The target is the GIY-YIG domain of UvrABC system protein C from Prochlorococcus marinus.

Target sequence: NDPGCYLMKDGEDRLLYVGKSKKLRNRVRSYFRSGNELSPRISLMVRQVADIELIVTDNESEALTLESNLIKSHQPYFNV

Starting nanobody (both chains numbered sequentially): QVQLQESGGGLVQAGGSLRLSCAASGSNLDDYLFGWYRQAPGKQRELVAVIFLSYTRQADSVKGRFTISRDNAKNTVYLQMDSLRPEDTAVYYCNAKLVENPALRYWGQGTQVTVSS

Predicted complex (target, then binder):
């Protein structure tokens, strides 16, 4: 349950959303539990998910930097 | 290491039903994103449905006709296929992807579904 980034992808391998967490397993699973409290935008994103990729980092600072770079380079639709 | 064994395929008339099973040995179902995929001759493999924890999603082409589910006690993922059409004819594959390490993915050998008119 490591720090890093998670990449949510649709059924055509398109990147929907990038996020970071200090505990990747917990954060990713929270999107998919019943009774979760997701914003309307994030809920719409989650309903399109067909694949998830994780990139583990050594610490939270590296996860923040990686997240920023991934968002800048890919401009995922559901990231603001 | 997870091993996946599909079963339940066969020949069925249009309008009929089949239930596919994917027995997942060596795994805790909660740790994996499971999917059913299909591939008809000469076509690209396409996603049919996925399940992870309480989340399920069916592809638009089968929405309302196919339902993915699972039984943790039997360590098995299911695809209930109703109102089958000839265009559903394909080899159906079960896929498991370990969420904590998505590079670890596993495929079953596939089960043939043939829908006759």
């Amino acid at each position: 349950n490591d720090p890093g980034c998670y990449l949510m992808k649709d059924g055509e391998d398109r990147l929907l959303y990038v996020g970071k967490s200090k505990k990747l397993r917990n954060r990713v699973r929270s999107y998919f539990r019943s009774g979760n409290e997701l914003s309307p935008r994030i809920s719409l994103m989650v309903r399109q998910v067909a694949d998830i990729e994780l990139i583990v980092t050594d610490n939270e600072s590296e996860a923040l930097t990686l997240e920023s770079n991934l968002i800048k380079s890919h401009q995922p639709y559901f990231n603001v | 290491q997870v091993q996946l064994q599909e079963s339940g395929g066969g020949l069925v008339q249009a309008g009929g039903s089949l239930r596919l099973s994917c027995a997942a040995s060596g795994s805790n179902l909660d740790d994996y994103l499971f999917g059913w995929y299909r591939q008809a001759p000469g076509k690209q493999r396409e996603l049919v449905a996925v399940i992870f924890l309480s989340y399920t999603r069916q592809a638009d082409s089968v929405k309302g006709r196919f339902t993915i589910s699972r039984d943790n006690a039997k360590n098995t993922v299911y695809l209930q296929m109703d109102s089958l059409r000839p265009e559903d004819t394909a080899v159906y594959y079960c896929n498991a992807k370990l969420v904590e390490n998505p590079a670890l993915r596993y495929w079953g050998q596939g089960t043939q579904v043939t829908v006759s008119s």

Every structure and every effect on binding described here is computed rather than measured.

## Trial 1: CDR2 and CDR3

What happens when the binder receives Y55F and P102I?

Prediction: The effect is strongly negative. Y55 packs against target F32, V46, R47 and V49 and hydrogen-bonds to the backbone of the last three. Phenylalanine lacks the hydroxyl and loses those bonds, though it touches target F32, N36 and V46. I102 keeps the proline's contact with target E53 but not L54, and binder K97 loses its salt bridge to target D51. The starting design remains the current lead.

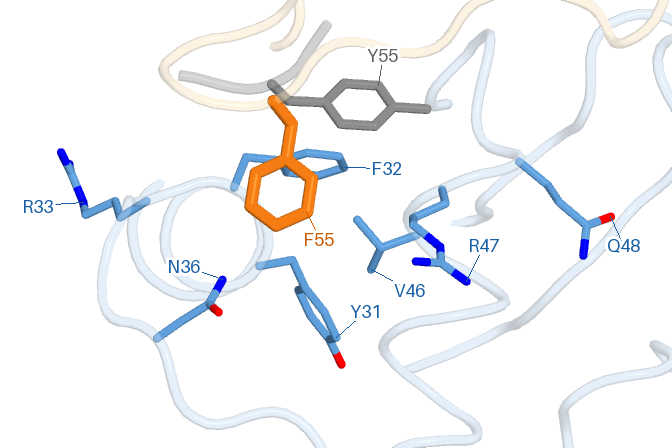
Y55F near target F32, N36, V46 and R47, with the old side chain gray, the new one orange and target residues blue. Throughout, dashed lines are the polar contacts of just the one model drawn; the description keeps to bonds found in a majority of the models.

## Trial 2: CDR2 aromatics

How does the binder fare with F52V and Y55G?

Prediction: It scores far below the current lead and has no reliable pose. Both original rings rest against target F32, so removing them together plausibly leaves that hydrophobic side chain poorly covered.

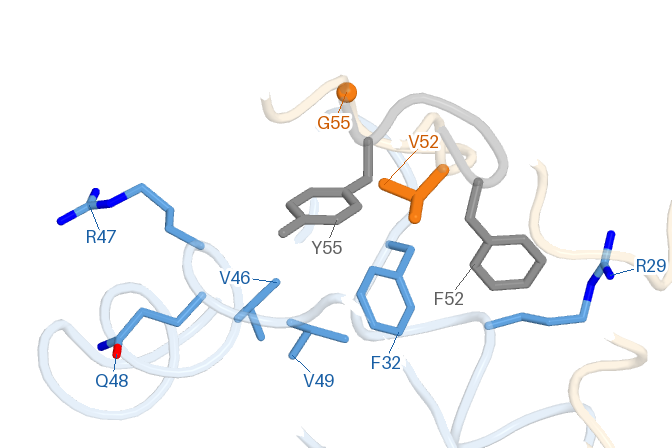
F52V and Y55G overlaid on the earlier pose, near target F32 and V46 to V49.

## Trial 3: All three loops

What do D30Y, Y55E, P102A and R105Q do together?

Prediction: Modelled affinity decreases sharply, and the binder's placement becomes uncertain. Originally, D30 makes a backbone hydrogen bond with target R29, P102 touches target E53 and L54, and R105 grazes target D51. Glutamate at 55 would bring a charge beside hydrophobic target F32 and V46, a possible cost that cannot be separated from the others.

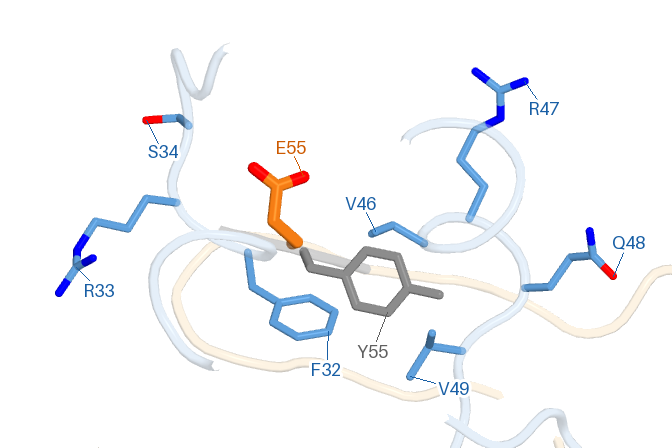
Y55E overlaid on the earlier pose, near target F32, V46 and R47.

## Trial 4: CDR1 and CDR2

What follows from L33P and F52L?

Prediction: The modelled interaction gets much weaker, with no dependable pose. Binder L33 lies against the target strand at A50, D51 and I52. Proline may distort the binder's backbone there, while leucine at 52 offers target F32 no aromatic partner.

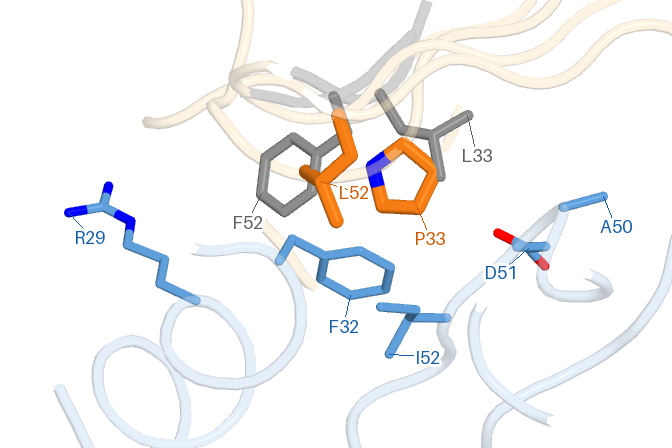
L33P and F52L near target F32, A50, D51 and I52.

## Trial 5: Neighbours in CDR2

What is the effect of S54T with Y55F?

Prediction: It is strongly negative, and no convincing complex forms. Binder S54 hydrogen-bonds to the backbone of target F32 and S34. Threonine keeps a hydroxyl, but its branch may crowd this close approach, and F55 again lacks the tyrosine's hydroxyl.

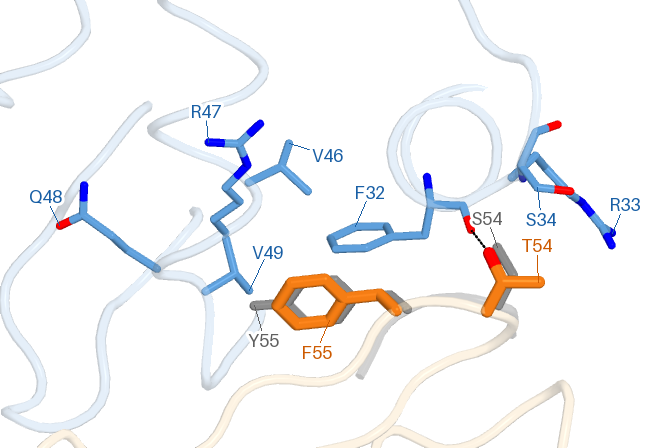
S54T and Y55F near target F32, S34, V46 and R47.

## Trial 6: Positions 53 and 54

How do L53R and S54Y change things?

Prediction: Expected affinity decreases greatly, leaving the pose unresolved. Binder L53 packs against target R29, so arginine here would bring like charges together. Tyrosine may also be hard to fit where serine meets the target loop.

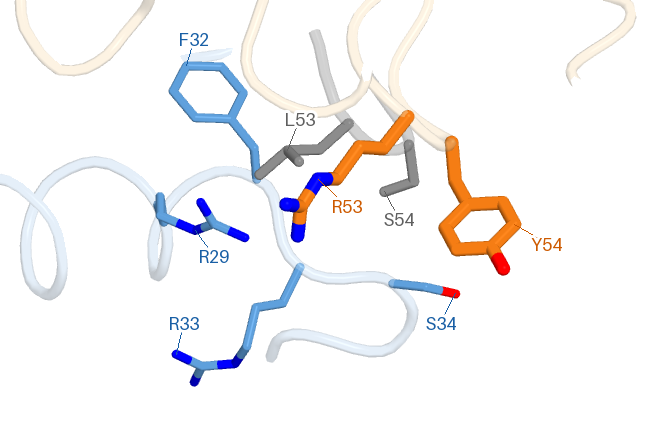
L53R and S54Y near target R29, F32, R33 and S34.

## Trial 7: Positions 54 and 55

What if Y55F is paired with S54E?

Prediction: The pair scores below the current lead. E54 makes a backbone-to-backbone hydrogen bond with target F32 and also bonds to target S34. F55 packs against target F32, V46 and R47, without the tyrosine's hydrogen bonds. Binder R57 gains packing on target R47, and binder K97 bonds to the backbone of target A50. These additions may soften the loss, which is smaller than in the other Y55F variants.

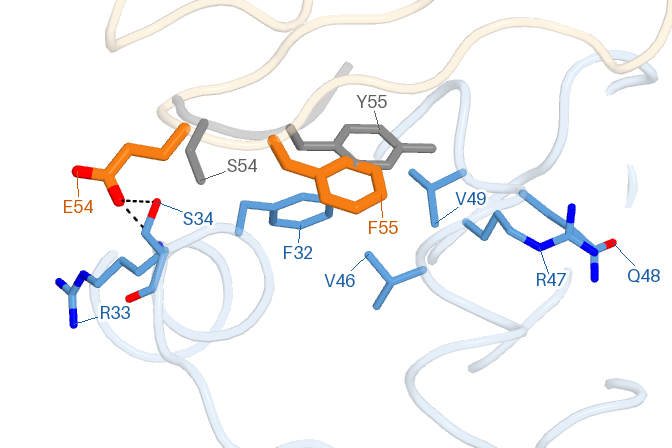
S54E and Y55F near target F32, S34, V46 and R47.

## Trial 8: Branched side chains

What comes of L53I, S54T, R57V and V99I?

Prediction: The modelled interaction weakens greatly, and no pose is trustworthy. Binder R57 bonds to the backbone of target R47 and packs on Q48, whereas valine has no polar side chain to offer. Branching at 53 and 54 may also strain CDR2. V99 only brushes target V28 and L54, and the role of its replacement is unclear.

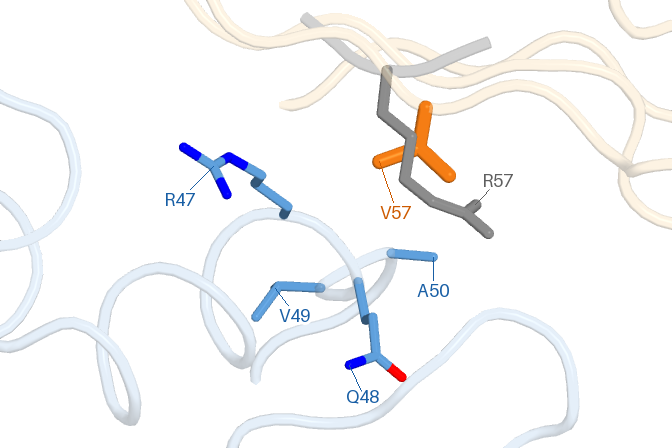
R57V near target R47, Q48, V49 and A50.

## Trial 9: CDR1

How does the binder respond to D30N and L33S?

Prediction: It scores far lower, without a settled pose. Asparagine removes a negative charge near target R29, and serine removes hydrophobic bulk from against target A50 to I52. Either could contribute.

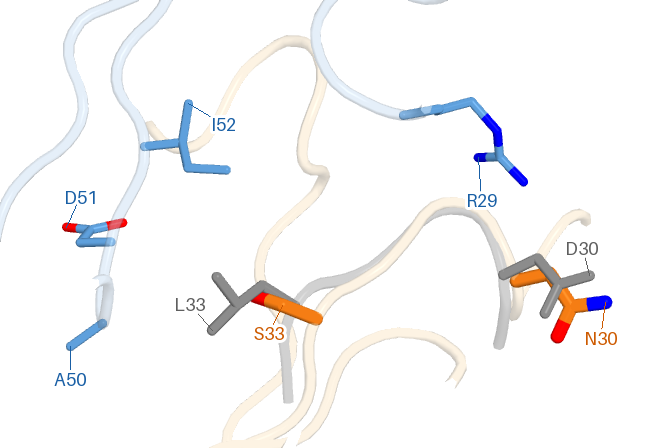
D30N and L33S near target R29, A50, D51 and I52.

## Trial 10: Positions 54 and 100

What do S54G and E100H bring?

Prediction: Computed affinity decreases steeply. G54 has no lasting target contact, and H100 trades the glutamate's salt bridge with target R25 for packing on target L54. The binder appears to shift: its V99 engages target L54, its F52 moves from target F32 to V28, and its D30 and D31 lose their bonds to target R29.

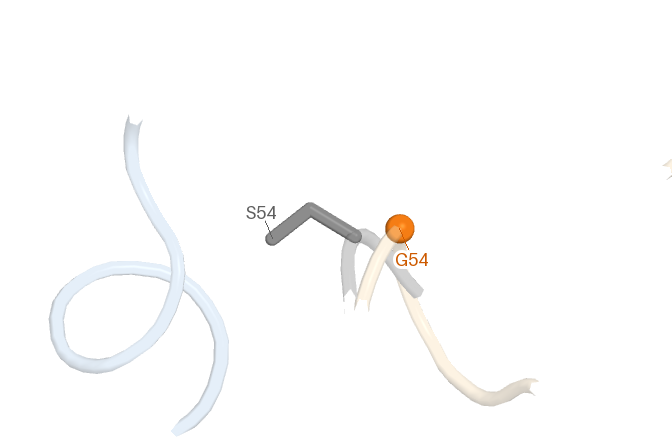
S54G with the old binder overlaid on the new pose, and no target residue near enough to draw.

## Trial 11: Positions 54 and 97

How do S54A and K97R compare with the current lead?

Prediction: They score far below it. A54 still packs on target S34 and bonds backbone to backbone with target F32, though the hydrogen bond to S34 is gone. R97 keeps the lysine's packing and salt bridge with target D51. Such modest differences do not explain the large drop.

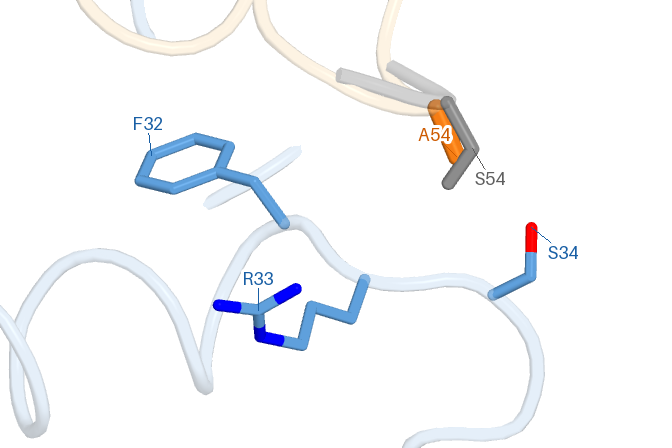
S54A near target F32, R33 and S34.

## Trial 12: Positions 31 and 55

What results from D31Y and Y55I?

Prediction: The effect is heavily negative, with no reliable placement. Binder D31 forms salt bridges with target R25 and R29, which tyrosine cannot reproduce. Isoleucine may also fit awkwardly beside target F32.

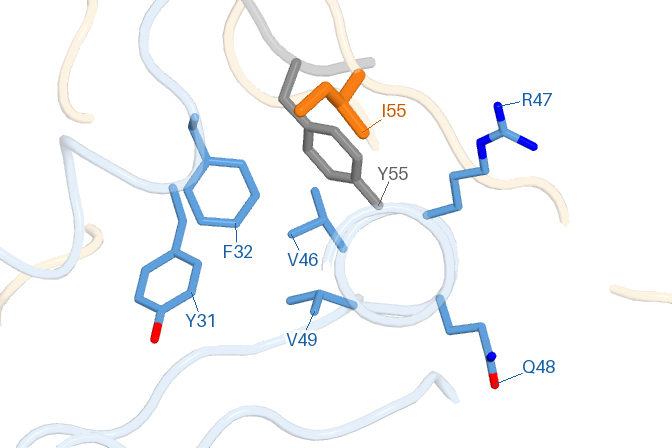
Y55I near target F32, V46, R47 and V49.

## Trial 13: CDR1 and CDR2

What about D30Q, D31F, Y55V and R57Q?

Prediction: The modelled interaction gets far weaker, and the pose is uncertain. CDR1 loses its acidic pair facing the target's arginines, while CDR2 changes both residues that bond to the target backbone from V46 to V49. The cause cannot be narrowed further.

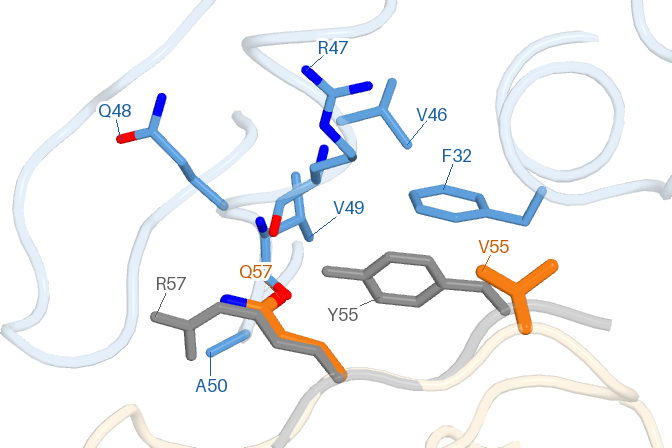
Y55V and R57Q overlaid on the earlier pose, near target F32 and V46 to A50.

## Trial 14: CDR2 and CDR3

What do S54A, R57N, Q58E and V99I do in combination?

Prediction: Modelled affinity increases, and this design becomes the current lead. A54 bonds backbone to backbone with target F32 and packs on R33 and S34. The shorter N57 bonds to the backbone of target V49 instead of R47, and the larger I99 reaches target I52. Position 58 has no stable contact before or after.

Binder F52 gains packing on target R29, while binder D31 loses its salt bridge there and binder L33 and K97 lose some strand packing. Removing positive charge near target R47 may help. S54A and V99I also appear in lower-scoring variants, so neither can claim the gain alone.

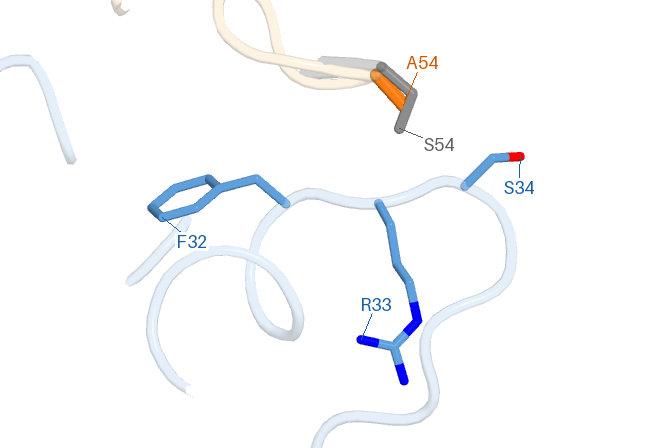
S54A near target F32, R33 and S34.

## Trial 15: CDR3

How does the current lead take K97Y and I99P?

Prediction: The effect is strongly negative, and no credible pose remains. Binder K97 pairs with target D51 and bonds to the backbone of target I52, on which binder I99 packs. Tyrosine removes the charge and proline restricts the loop, probably loosening its hold on the strand.

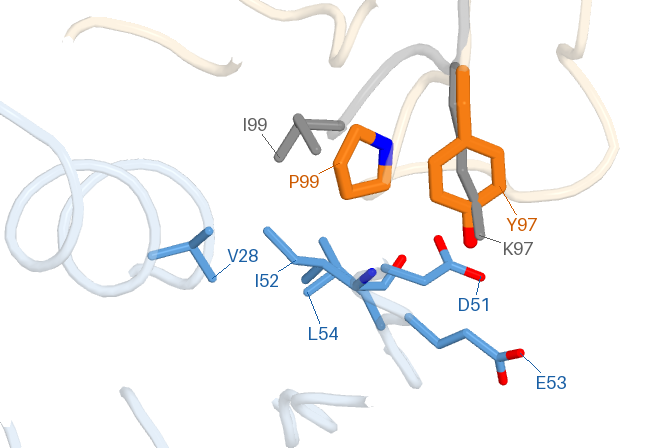
K97Y and I99P overlaid on the earlier pose, near target D51, I52 and L54.

## Trial 16: Positions 33 and 52

What changes with L33V and F52Y?

Prediction: The variant scores far below the current lead. V33 touches target I52 instead of D51, and Y52 keeps target F32 while exchanging R29 for I52. Binder D31 regains its bridge to target R29 and binder K97 its packing on target D51. However, binder Y55 and N57 both lose hold of target V49, suggesting that CDR2 is displaced.

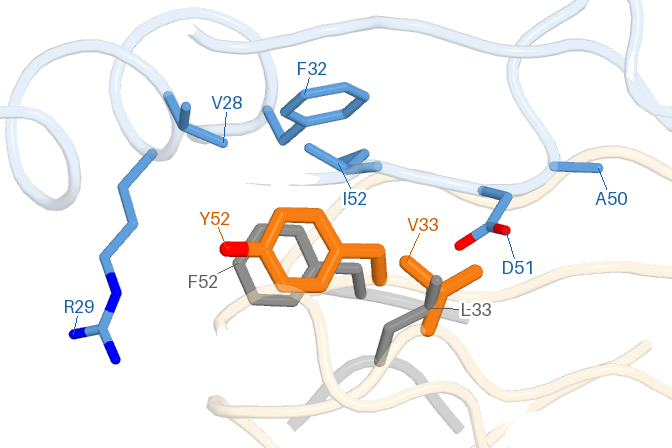
L33V and F52Y near target R29, F32, D51 and I52.

## Trial 17: Positions 55 and 98

What is the outcome of Y55A with L98D?

Prediction: The modelled interaction gets stronger, and both replacements join the current lead. A55 touches only target F32, giving up the tyrosine's packing and hydrogen bonds at V46, R47 and V49. Position 98 has no persistent contact in either form.

Binder L33 and F52 now pack on target I52, and binder N57 on target R47, while F52 leaves target R29 and binder P102 leaves target L54. A small residue may let the binder settle differently, though D98 could act indirectly. The tyrosine is thus dispensable in this setting, and its lost bonds may not be the whole explanation for earlier declines.

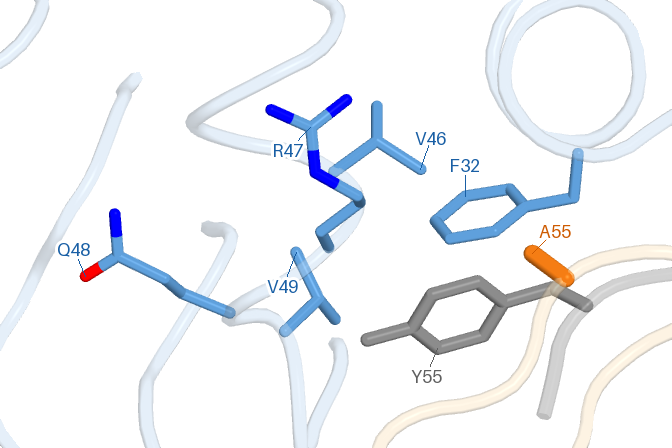
Y55A near target F32, V46, R47 and V49.

## Trial 18: All three loops

How do D30Y, L33Y, A55I and I99M fare?

Prediction: Expected affinity decreases sharply, with no secure pose. Binder L33 and I99 both pack on target I52, and binder A55 on target F32. Bulkier or longer side chains may crowd these contacts, and Y30 removes an acid near target R29.

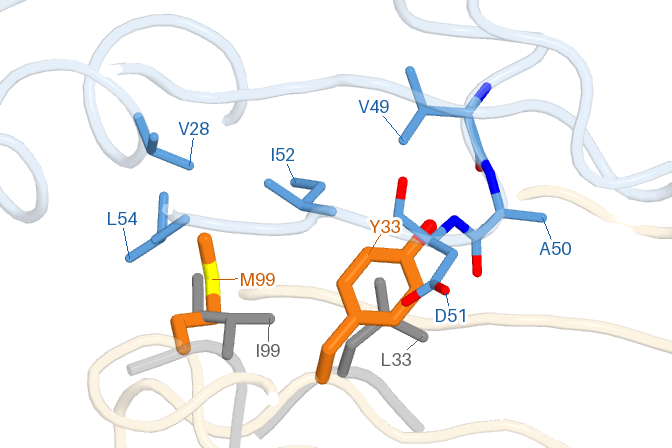
L33Y and I99M near target D51, I52 and L54.

## Trial 19: Positions 102 and 103

What do P102S and A103G do?

Prediction: The effect is positive, and this variant becomes the current lead. Neither position holds a lasting target contact before or after. Binder E100 gains a salt bridge with target R29, while binder D31 loses one with target R25. A more flexible CDR3 may help E100 reach, but the contacts do not establish the cause.

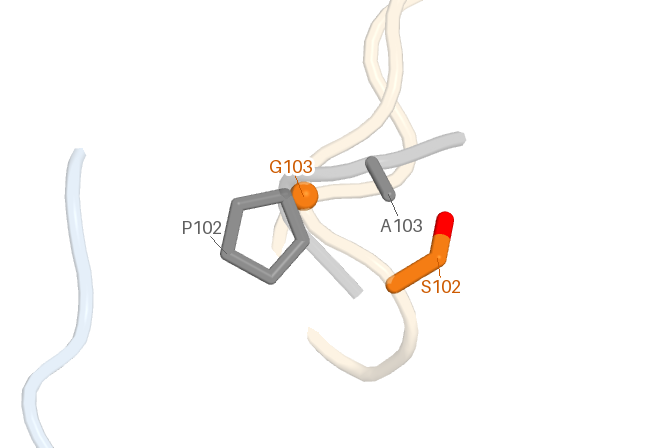
P102S and A103G with the old binder overlaid on the new pose, and no target residue near enough to draw.

## The final design

The best design overall comes from trial 19 and carries S54A, Y55A, R57N, Q58E, L98D, V99I, P102S and A103G. It scores far above the start, with a confidently predicted interface.

Final sequence: QVQLQESGGGLVQAGGSLRLSCAASGSNLDDYLFGWYRQAPGKQRELVAVIFLAATNEADSVKGRFTISRDNAKNTVYLQMDSLRPEDTAVYYCNAKDIENSGLRYWGQGTQVTVSS

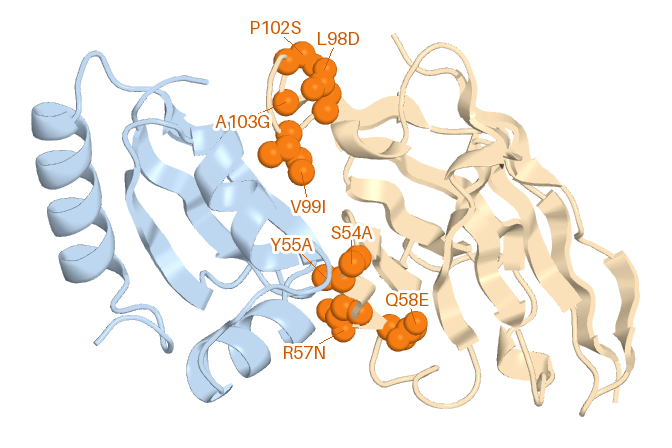
The final complex, with the target pale blue, the binder pale orange and side chains that differ from the start as orange spheres.

## What this target wants

The predictions favor acidic residues facing the target's helical R25 and R29. Binder E100 pairs with both, D31 pairs with R29, and D30 adds a backbone hydrogen bond. Target D51 suits the opposite charge, supplied by binder K97 and R105.

Hydrophobic packing centres on target F32, met by binder F52, L53 and A55, and on target I52, met by binder L33, F52 and I99. Binder V50 rests on target A50. The favored CDR2 is compact: alanines at 54 and 55 lie close to target F32 and the loop after it, and a neutral, polar N57 bonds to the backbone of target Q48 and V49. Serine and glycine at binder 102 and 103 appear to help indirectly.

The predictions disfavor variants that remove the binder's acids at 30, 31 or 100, replace its L33, F52, L53 or K97, or put branched side chains at 54 or 55. Every trial combines replacements, so these preferences are firmer for the combinations than for any single residue.